User: The target is the Spiroplasma UPF0122 protein SALLE_v1c06640.

Target sequence: MTSNFEKNDHVIELFDIYKNFLTTKQKQYFEFYFFEDFSLQEIAEEHQISRAAVSDSIKNAIKLLEECEEKVKLLKITQSIRNILEEYKDDADNKIKELINKIEKEI

Starting nanobody, numbered sequentially along the chain: EVQLVESGGGLVQAGGSLRLFCAASGFTIRSYIIAWLRQAPGKRREWVALITRSGGPYYADSVKDRFTISRDNAKNTVSLQMNSLKPEDTAIYFCARRIGRSDYLWGQGTQVTVSS

Predicted structure:
């Protein structure tokens, strides 16, 4: 069972990839909670809604991000590609280093 | 031993620019979200920017479009380019490895002072 610490980091990586599938409010509450470290109550007071509504918005955003990754696997694929590229960096000549750099910019 | 060491702070005139660096040792920054936070005199530490493992940068509204965070995994460093500096940006700036929400491993900090 992964710790809450590891789960929180994972969801931020999913957000980085899939945030455009979220509503504006979902993105806003996610960012306040995970980046600004606002409590659910603080977000609720700022936006004049219930703490439960904020919590539900964040939970629904996380569920959507996880569903996107389950179906698309873009984070998994990108990390696999980065691991492959890392295998070759130390032994690569200048041409291969340039190729690695170009690929890393796209993923 | 896990360490983060900030550098590049100093005195700069309002409207000027400064580039901060954060060098990590004892761990690989590639595996972590890295953040910059700052603490002005008499104030609590506040988030400034973070960069995800995939390289996605995020910024507090107060610094958006003026600051740029970047990472160099090969050098095991993160930098913060600060443009159009204002006196309100005066603070000790900390590089931090994110362990979780509200849970960071901190560096020692570097002073940035912006004079008018």
């Amino acid at each position: 069972m992964t710790s809450n610490f590891e789960k929180n980091d994972h969801v931020i990586e999913l957000f980085d990839i899939y945030k455009n599938f979220l509503t504006t409010k979902q993105k806003q509450y996610f960012e306040f909670y995970f980046f600004e470290d606002f409590s659910l109550q603080e977000i609720a007071e700022e936006h004049q809604i219930s703490r439960a509504a904020v919590s539900d918005s964040i939970k629904n955003a996380i569920k959507l991000l996880e569903e996107c990754e389950e179906k698309v696997k873009l984070l998994k694929i990108t990390q696999s590609i980065r691991n492959i590229l890392e295998e070759y960096k130390d032994d690569a000549d200048n041409k291969i280093k340039e190729l690695i750099n170009k690929i890393e910019k796209e993923i | 031993e896990v360490q983060l060491v900030e550098s590049g702070g100093g005195l700069v005139q309002a409207g000027g620019s400064l580039r901060l660096f954060c060098a990590a040792s004892g761990f690989t920054i590639r595996s972590y979200i890295i953040a910059w936070l700052r603490q002005a005199p008499g104030k609590r530490r506040e988030w400034v920017a973070l960069i995800t493992r995939s390289g996605g940068p995020y910024y507090a509204d107060s610094v958006k479009d003026r600051f740029t965070i970047s990472r160099d995994n090969a050098k095991n460093t993160v930098s913060l380019q600060m443009n159009s500096l204002k006196p309100e940006d005066t603070a000790i700036y900390f590089c931090a490895r994110r362990i979780g929400r509200s849970d960071y491993l901190w560096g020692q900090g570097t002073q940035v002072t912006v004079s008018s």

Model: Every structure and binding effect here is a computer prediction rather than a measurement.

User: Does G100A in the nanobody strengthen or weaken the complex?

Model: Neither, by prediction. In CDR3, glycine only grazes the target's F5, while alanine rests against it. That extra methyl contact seems to add little, so the starting design remains the template.

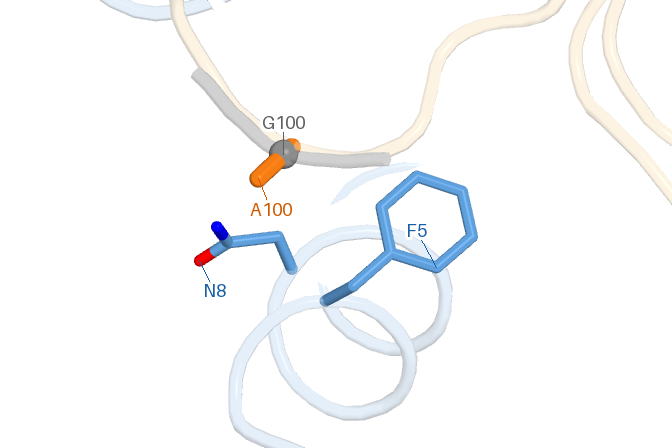
G100A near target F5 and N8, with the old side chain gray, the new one orange and target residues blue. The close-ups each come from a single predicted structure, whose polar contacts are dashed; the text goes by what most predictions agree on, which may be fewer bonds.

User: How does S54R stack up against the template?

Model: Ahead of it in predicted binding. This CDR2 serine hydrogen-bonds to the target's E13. Arginine instead lies against target D16 and I17 and forms a salt bridge with D16. Its reach and charge probably outweigh the lost bonds and the nearby positive charge of target R82. This becomes the template.

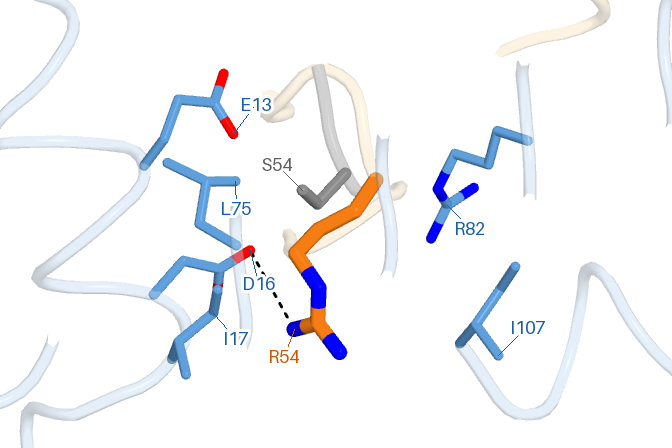
S54R with target E13, D16, I17 and R82.

User: Do G100S, R101S and D103K bring about stronger binding?

Model: Yes, stronger binding is predicted, and the nanobody shifts position. In CDR3, R101 had hydrogen-bonded to target Y33, D37 and F38, whereas S101 bonds to the backbone of target K7. Position 100 stays marginal, and 103 has no lasting contact either way. The nanobody's R98 moves from target I12 to K7, and its R30 gains a salt bridge with target E104. No single mutation can take the credit, and all three enter the template.

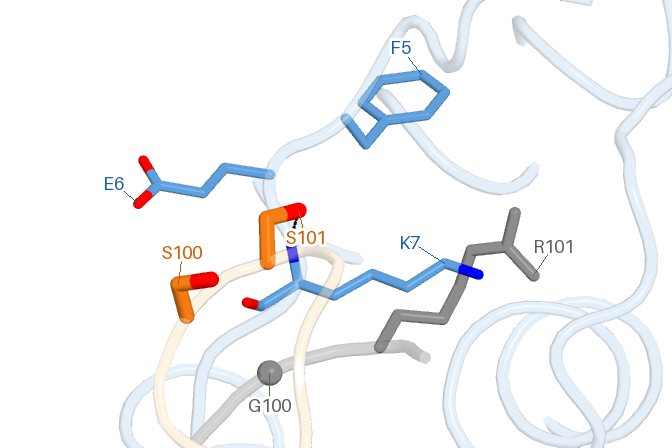
R101S and G100S near target F5, E6 and K7, with the old binder laid onto the new pose.

User: Do R30Y, Y58R and R98G strengthen or weaken the complex?

Model: They greatly weaken it in the model, leaving no reliable placement. R30 in CDR1 had salt bridges with target E86 and E104, and R98 in CDR3 had one with D37. Y58 in CDR2 lay against target F15, D16, K19 and F35. Any of these losses could be responsible.

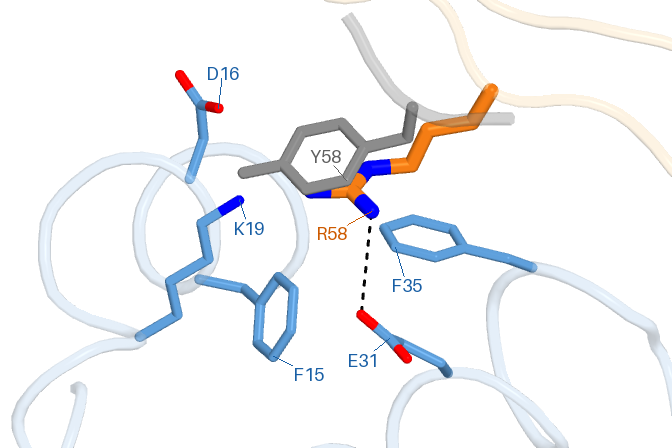
Y58R with target F15, D16, K19 and F35.

User: How does the Y32I, I33N, L50G mutant compare?

Model: It is predicted to fall far behind, with its position uncertain. In the template, CDR1's Y32 only brushes target D9, but I33 sits against target D9, I12 and E13, and CDR2's L50 meets F35. Losing those two hydrophobic side chains is a plausible cause.

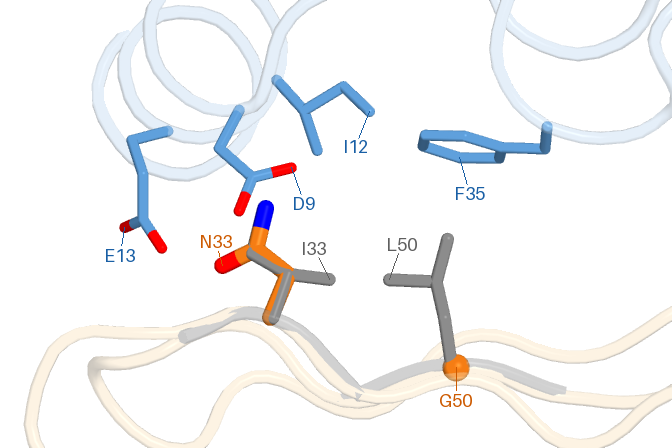
I33N and L50G near target D9, I12, E13 and F35, with the mutant laid onto the earlier pose.

User: Do I33Y, R53H and R54N give stronger binding?

Model: No, predicted binding weakens sharply, and no convincing arrangement emerges. CDR2 gives up two arginines, R53 paired with target E13 and R54 with D16. Tyrosine may also be too bulky where I33 meets target I12, but these effects cannot be separated.

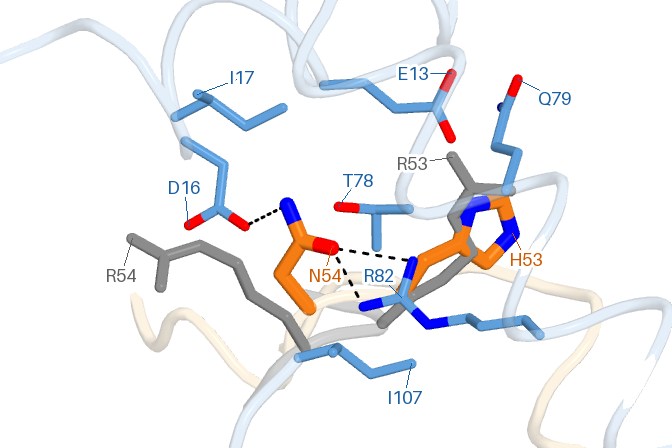
R54N and R53H with target E13, D16, I17 and R82.

User: Does S102N strengthen or weaken the complex?

Model: It is expected to do neither. Neither residue keeps a contact with the target from this CDR3 position. The nanobody's R98 loses its salt bridge with target D37, at no evident cost. The template stays.

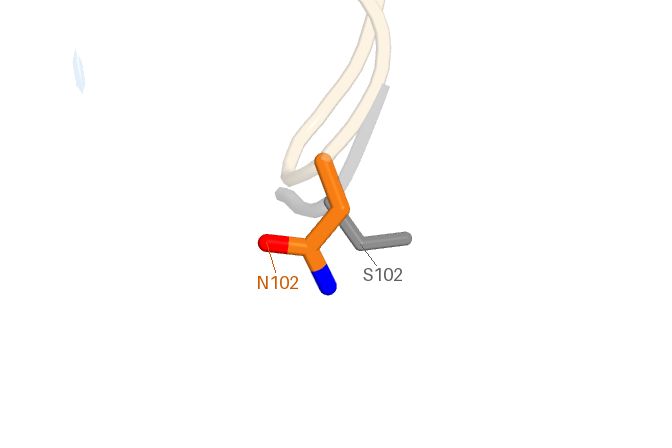
S102N, with no target residue close enough to draw.

User: Where does G56D stand against the template?

Model: Roughly level in the predictions. This CDR2 glycine hardly reaches target D16. Aspartate presses against it but brings two negative charges together, so contact and repulsion may cancel. The template keeps glycine.

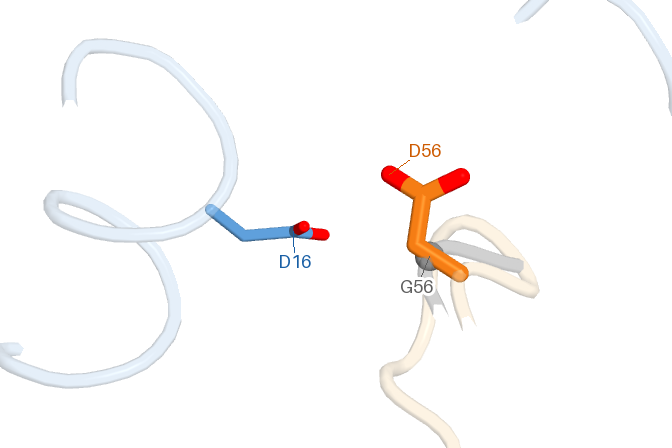
G56D beside target D16.

User: Does R53I lead to stronger binding?

Model: Yes, the model favors it. Isoleucine keeps the backbone hydrogen bond and packing with target E13, while giving up arginine's salt bridge there and its hydrogen bond to target Q79. It also removes a positive charge near target R82, which may explain the gain. Meanwhile the nanobody's R30 settles against target E86. R53I joins the template.

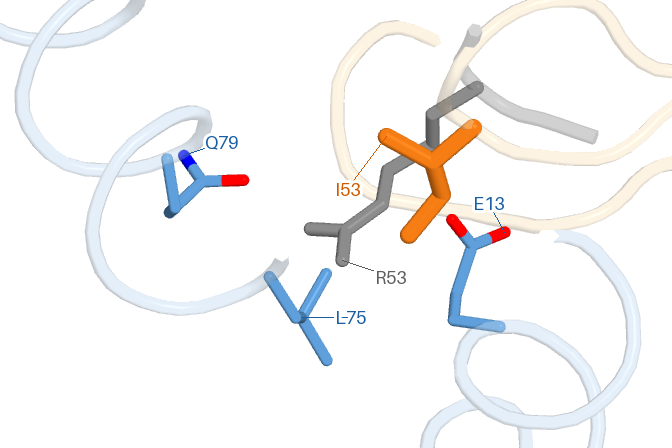
R53I with target E13, L75 and Q79.

User: Do Y32F, T52V and R54L strengthen or weaken the complex?

Model: They weaken it greatly, by prediction. In CDR2, valine still touches target D16 but lacks threonine's hydroxyl for bonding to it. L54 leaves target D16 and I17 for L75, T78 and R82, and F32 loses a faint contact with target D9. The nanobody's I33 and S101 also lose hydrogen bonds. A looser hold on D16 is one possible cause.

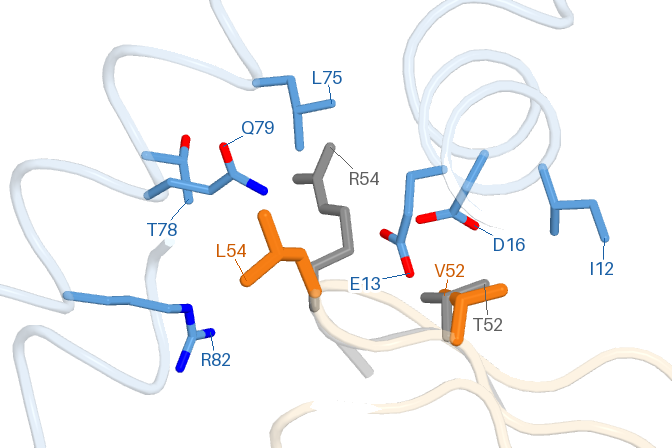
R54L and T52V with target D16, L75, T78 and R82.

User: How do R30K, T52P and Y104Q fare against the template?

Model: Far behind in the model, with no dependable placement. R30 paired with target E86, T52 hydrogen-bonded to D16, and CDR3's Y104 bonded to D37. Lysine keeps the charge, but proline removes a hydroxyl and may distort CDR2, and glutamine has less reach than tyrosine.

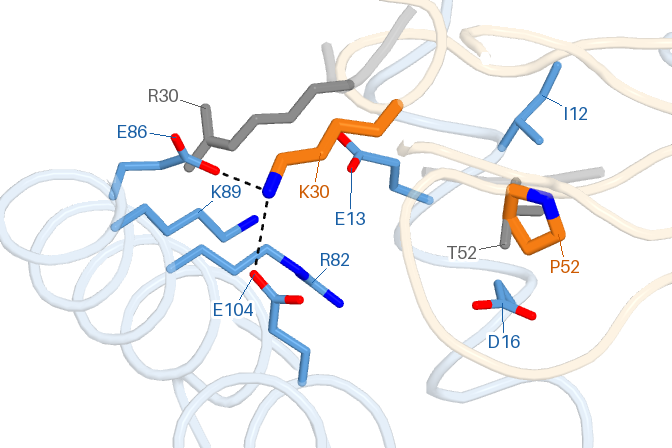
R30K and T52P with target D16, R82 and E86.

User: Do T52V, R98K and S101G bring about stronger binding?

Model: No, computed binding is much weaker, and the nanobody's position is unclear. T52's bond to target D16 is again removed. The other mutations alter the residues that held target K7 and, through R98, D37. Position 52 is a recurring suspect, though these mutants don't isolate it.

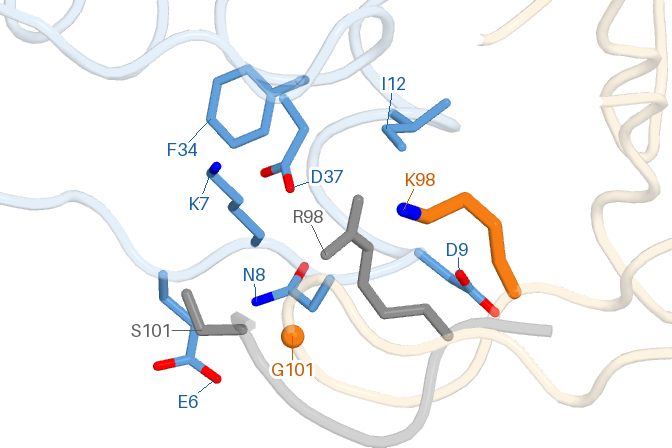
R98K and S101G with target K7, D9, I12 and D37.

User: Does S101R strengthen or weaken the complex?

Model: It is predicted to weaken it. Restoring arginine trades serine's hold on target K7 for backbone bonds to target Y33 and F38, packing on Y33 and F34, and a salt bridge with D37. The nanobody's R98 shifts from target K7 and D37 to D9 and I12, and its I33 loses a backbone bond to D9. Serine apparently lets its neighbors sit better, so it stays.

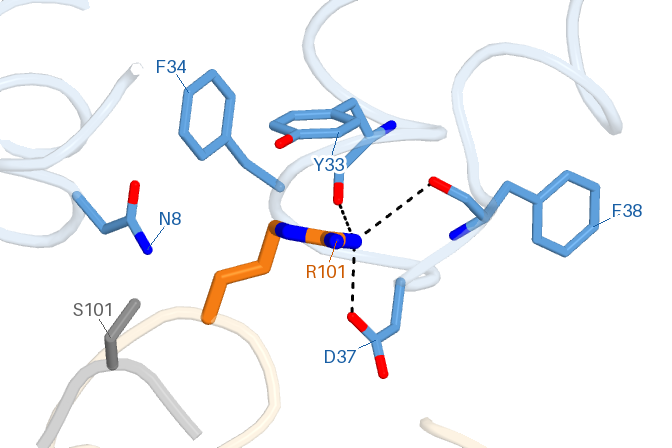
S101R with target Y33, F34, D37 and F38, with the old binder laid onto the new pose.

User: How does Y58W measure up?

Model: Behind the template in predicted binding. Tryptophan keeps contact with target F15 and F35 and a hydrogen bond to D16, and it reaches E31. However, it loses the packing on D16 and the bond to target K19. The larger ring may fit less well.

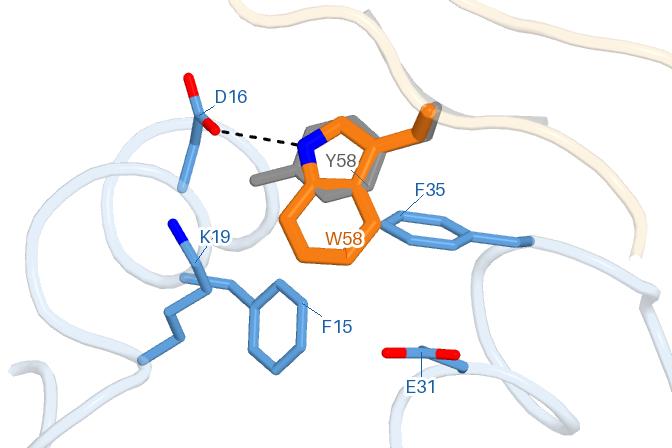
Y58W with target F15, D16, K19, E31 and F35.

User: Does T52E produce stronger binding?

Model: No, modelled binding drops steeply, with no trustworthy arrangement. Threonine touches target D16 and hydrogen-bonds to it. Glutamate would put a longer, negative side chain beside that carboxylate, so repulsion and crowding are likely. This time position 52 alone accounts for the loss.

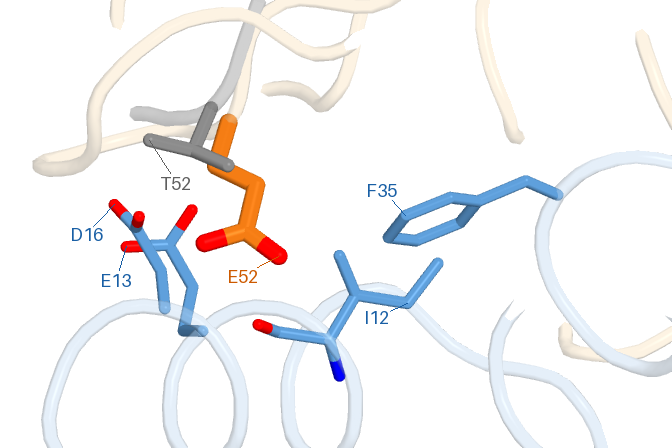
T52E near target I12, E13 and D16, with the mutant laid onto the earlier pose.

User: Does Y58F strengthen or weaken the complex?

Model: Neither, in the model. Phenylalanine loses the hydrogen bonds to target D16 and K19 but rests against both, as well as F15 and F35. Taken with Y58W, this suggests the ring's fit matters more than the hydroxyl. The template keeps tyrosine.

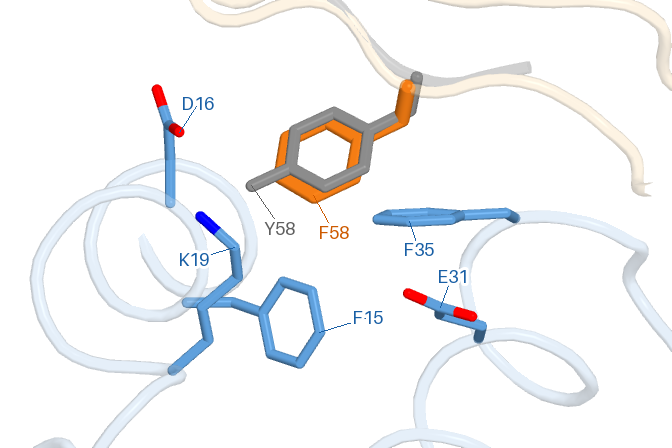
Y58F with target F15, D16, K19 and F35.

User: How does R30K alone compare with the template?

Model: About level, by prediction. Lysine keeps the salt bridge with target E86, though it loses arginine's bond to the backbone of target R82 and lies near the positive K89. A positive charge seems sufficient, which points to T52P or Y104Q in the earlier triple mutant. R30 stays.

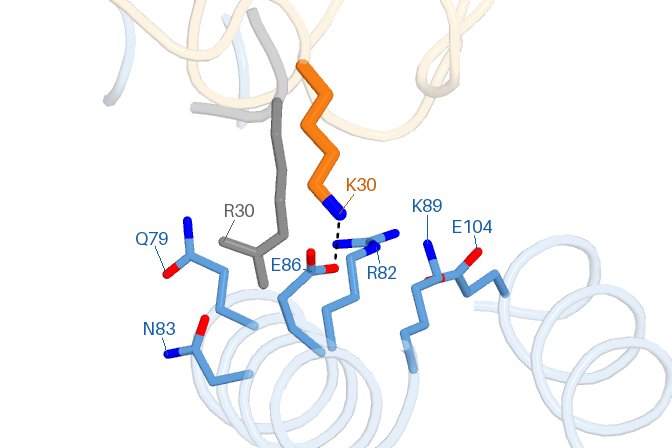
R30K with target R82, E86 and K89.

User: Do I53N, R54V and S101Q bring about stronger binding?

Model: No, predicted binding is far weaker, and the model cannot settle on a placement. I53 lay against target E13, R54 against D16 and I17, and S101 against K7. Valine has less reach than arginine, and glutamine may crowd serine's spot, but the cause is unresolved.

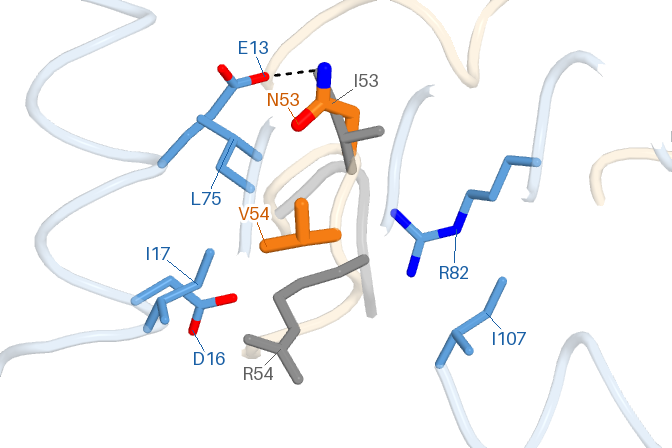
R54V and I53N with target E13, D16 and I17.

User: Which design is best overall?

Model: The template carrying R53I, S54R, G100S, R101S and D103K. It is predicted to bind far better than the start, with a confidently modelled interface.

Final sequence: EVQLVESGGGLVQAGGSLRLFCAASGFTIRSYIIAWLRQAPGKRREWVALITIRGGPYYADSVKDRFTISRDNAKNTVSLQMNSLKPEDTAIYFCARRISSSKYLWGQGTQVTVSS

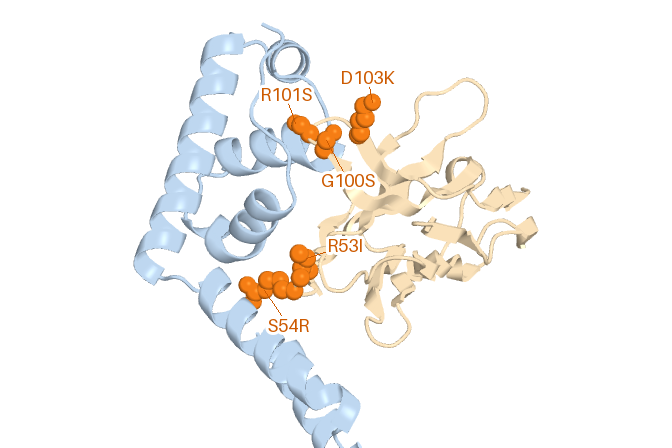
The final complex, with the target pale blue, the binder pale orange and side chains that differ from the start as orange spheres.

User: What does this target want from a binder?

Model: The predictions favor a close CDR2 fit around the target's E13 and D16. That means small, hydrogen-bonding threonine at nanobody position 52, isoleucine over arginine at 53, and arginine's reach at 54. Position 58 suits tyrosine or phenylalanine against target F15 and F35.

The nanobody's I33, W47 and L50 supply hydrophobic contact with target I12 and F35, though none is tested alone. At the edges, position 30 takes arginine or lysine facing target E86, R98 and Y104 meet target D37, and serine is favored at 101 beside target K7. Positions 56 and 102 tolerate the changes tried.

The predictions argue against glutamate at 52, tryptophan at 58 and arginine at 101. They also suggest caution with positive charge at 53, near target R82, and with any mutation that removes T52's hydroxyl.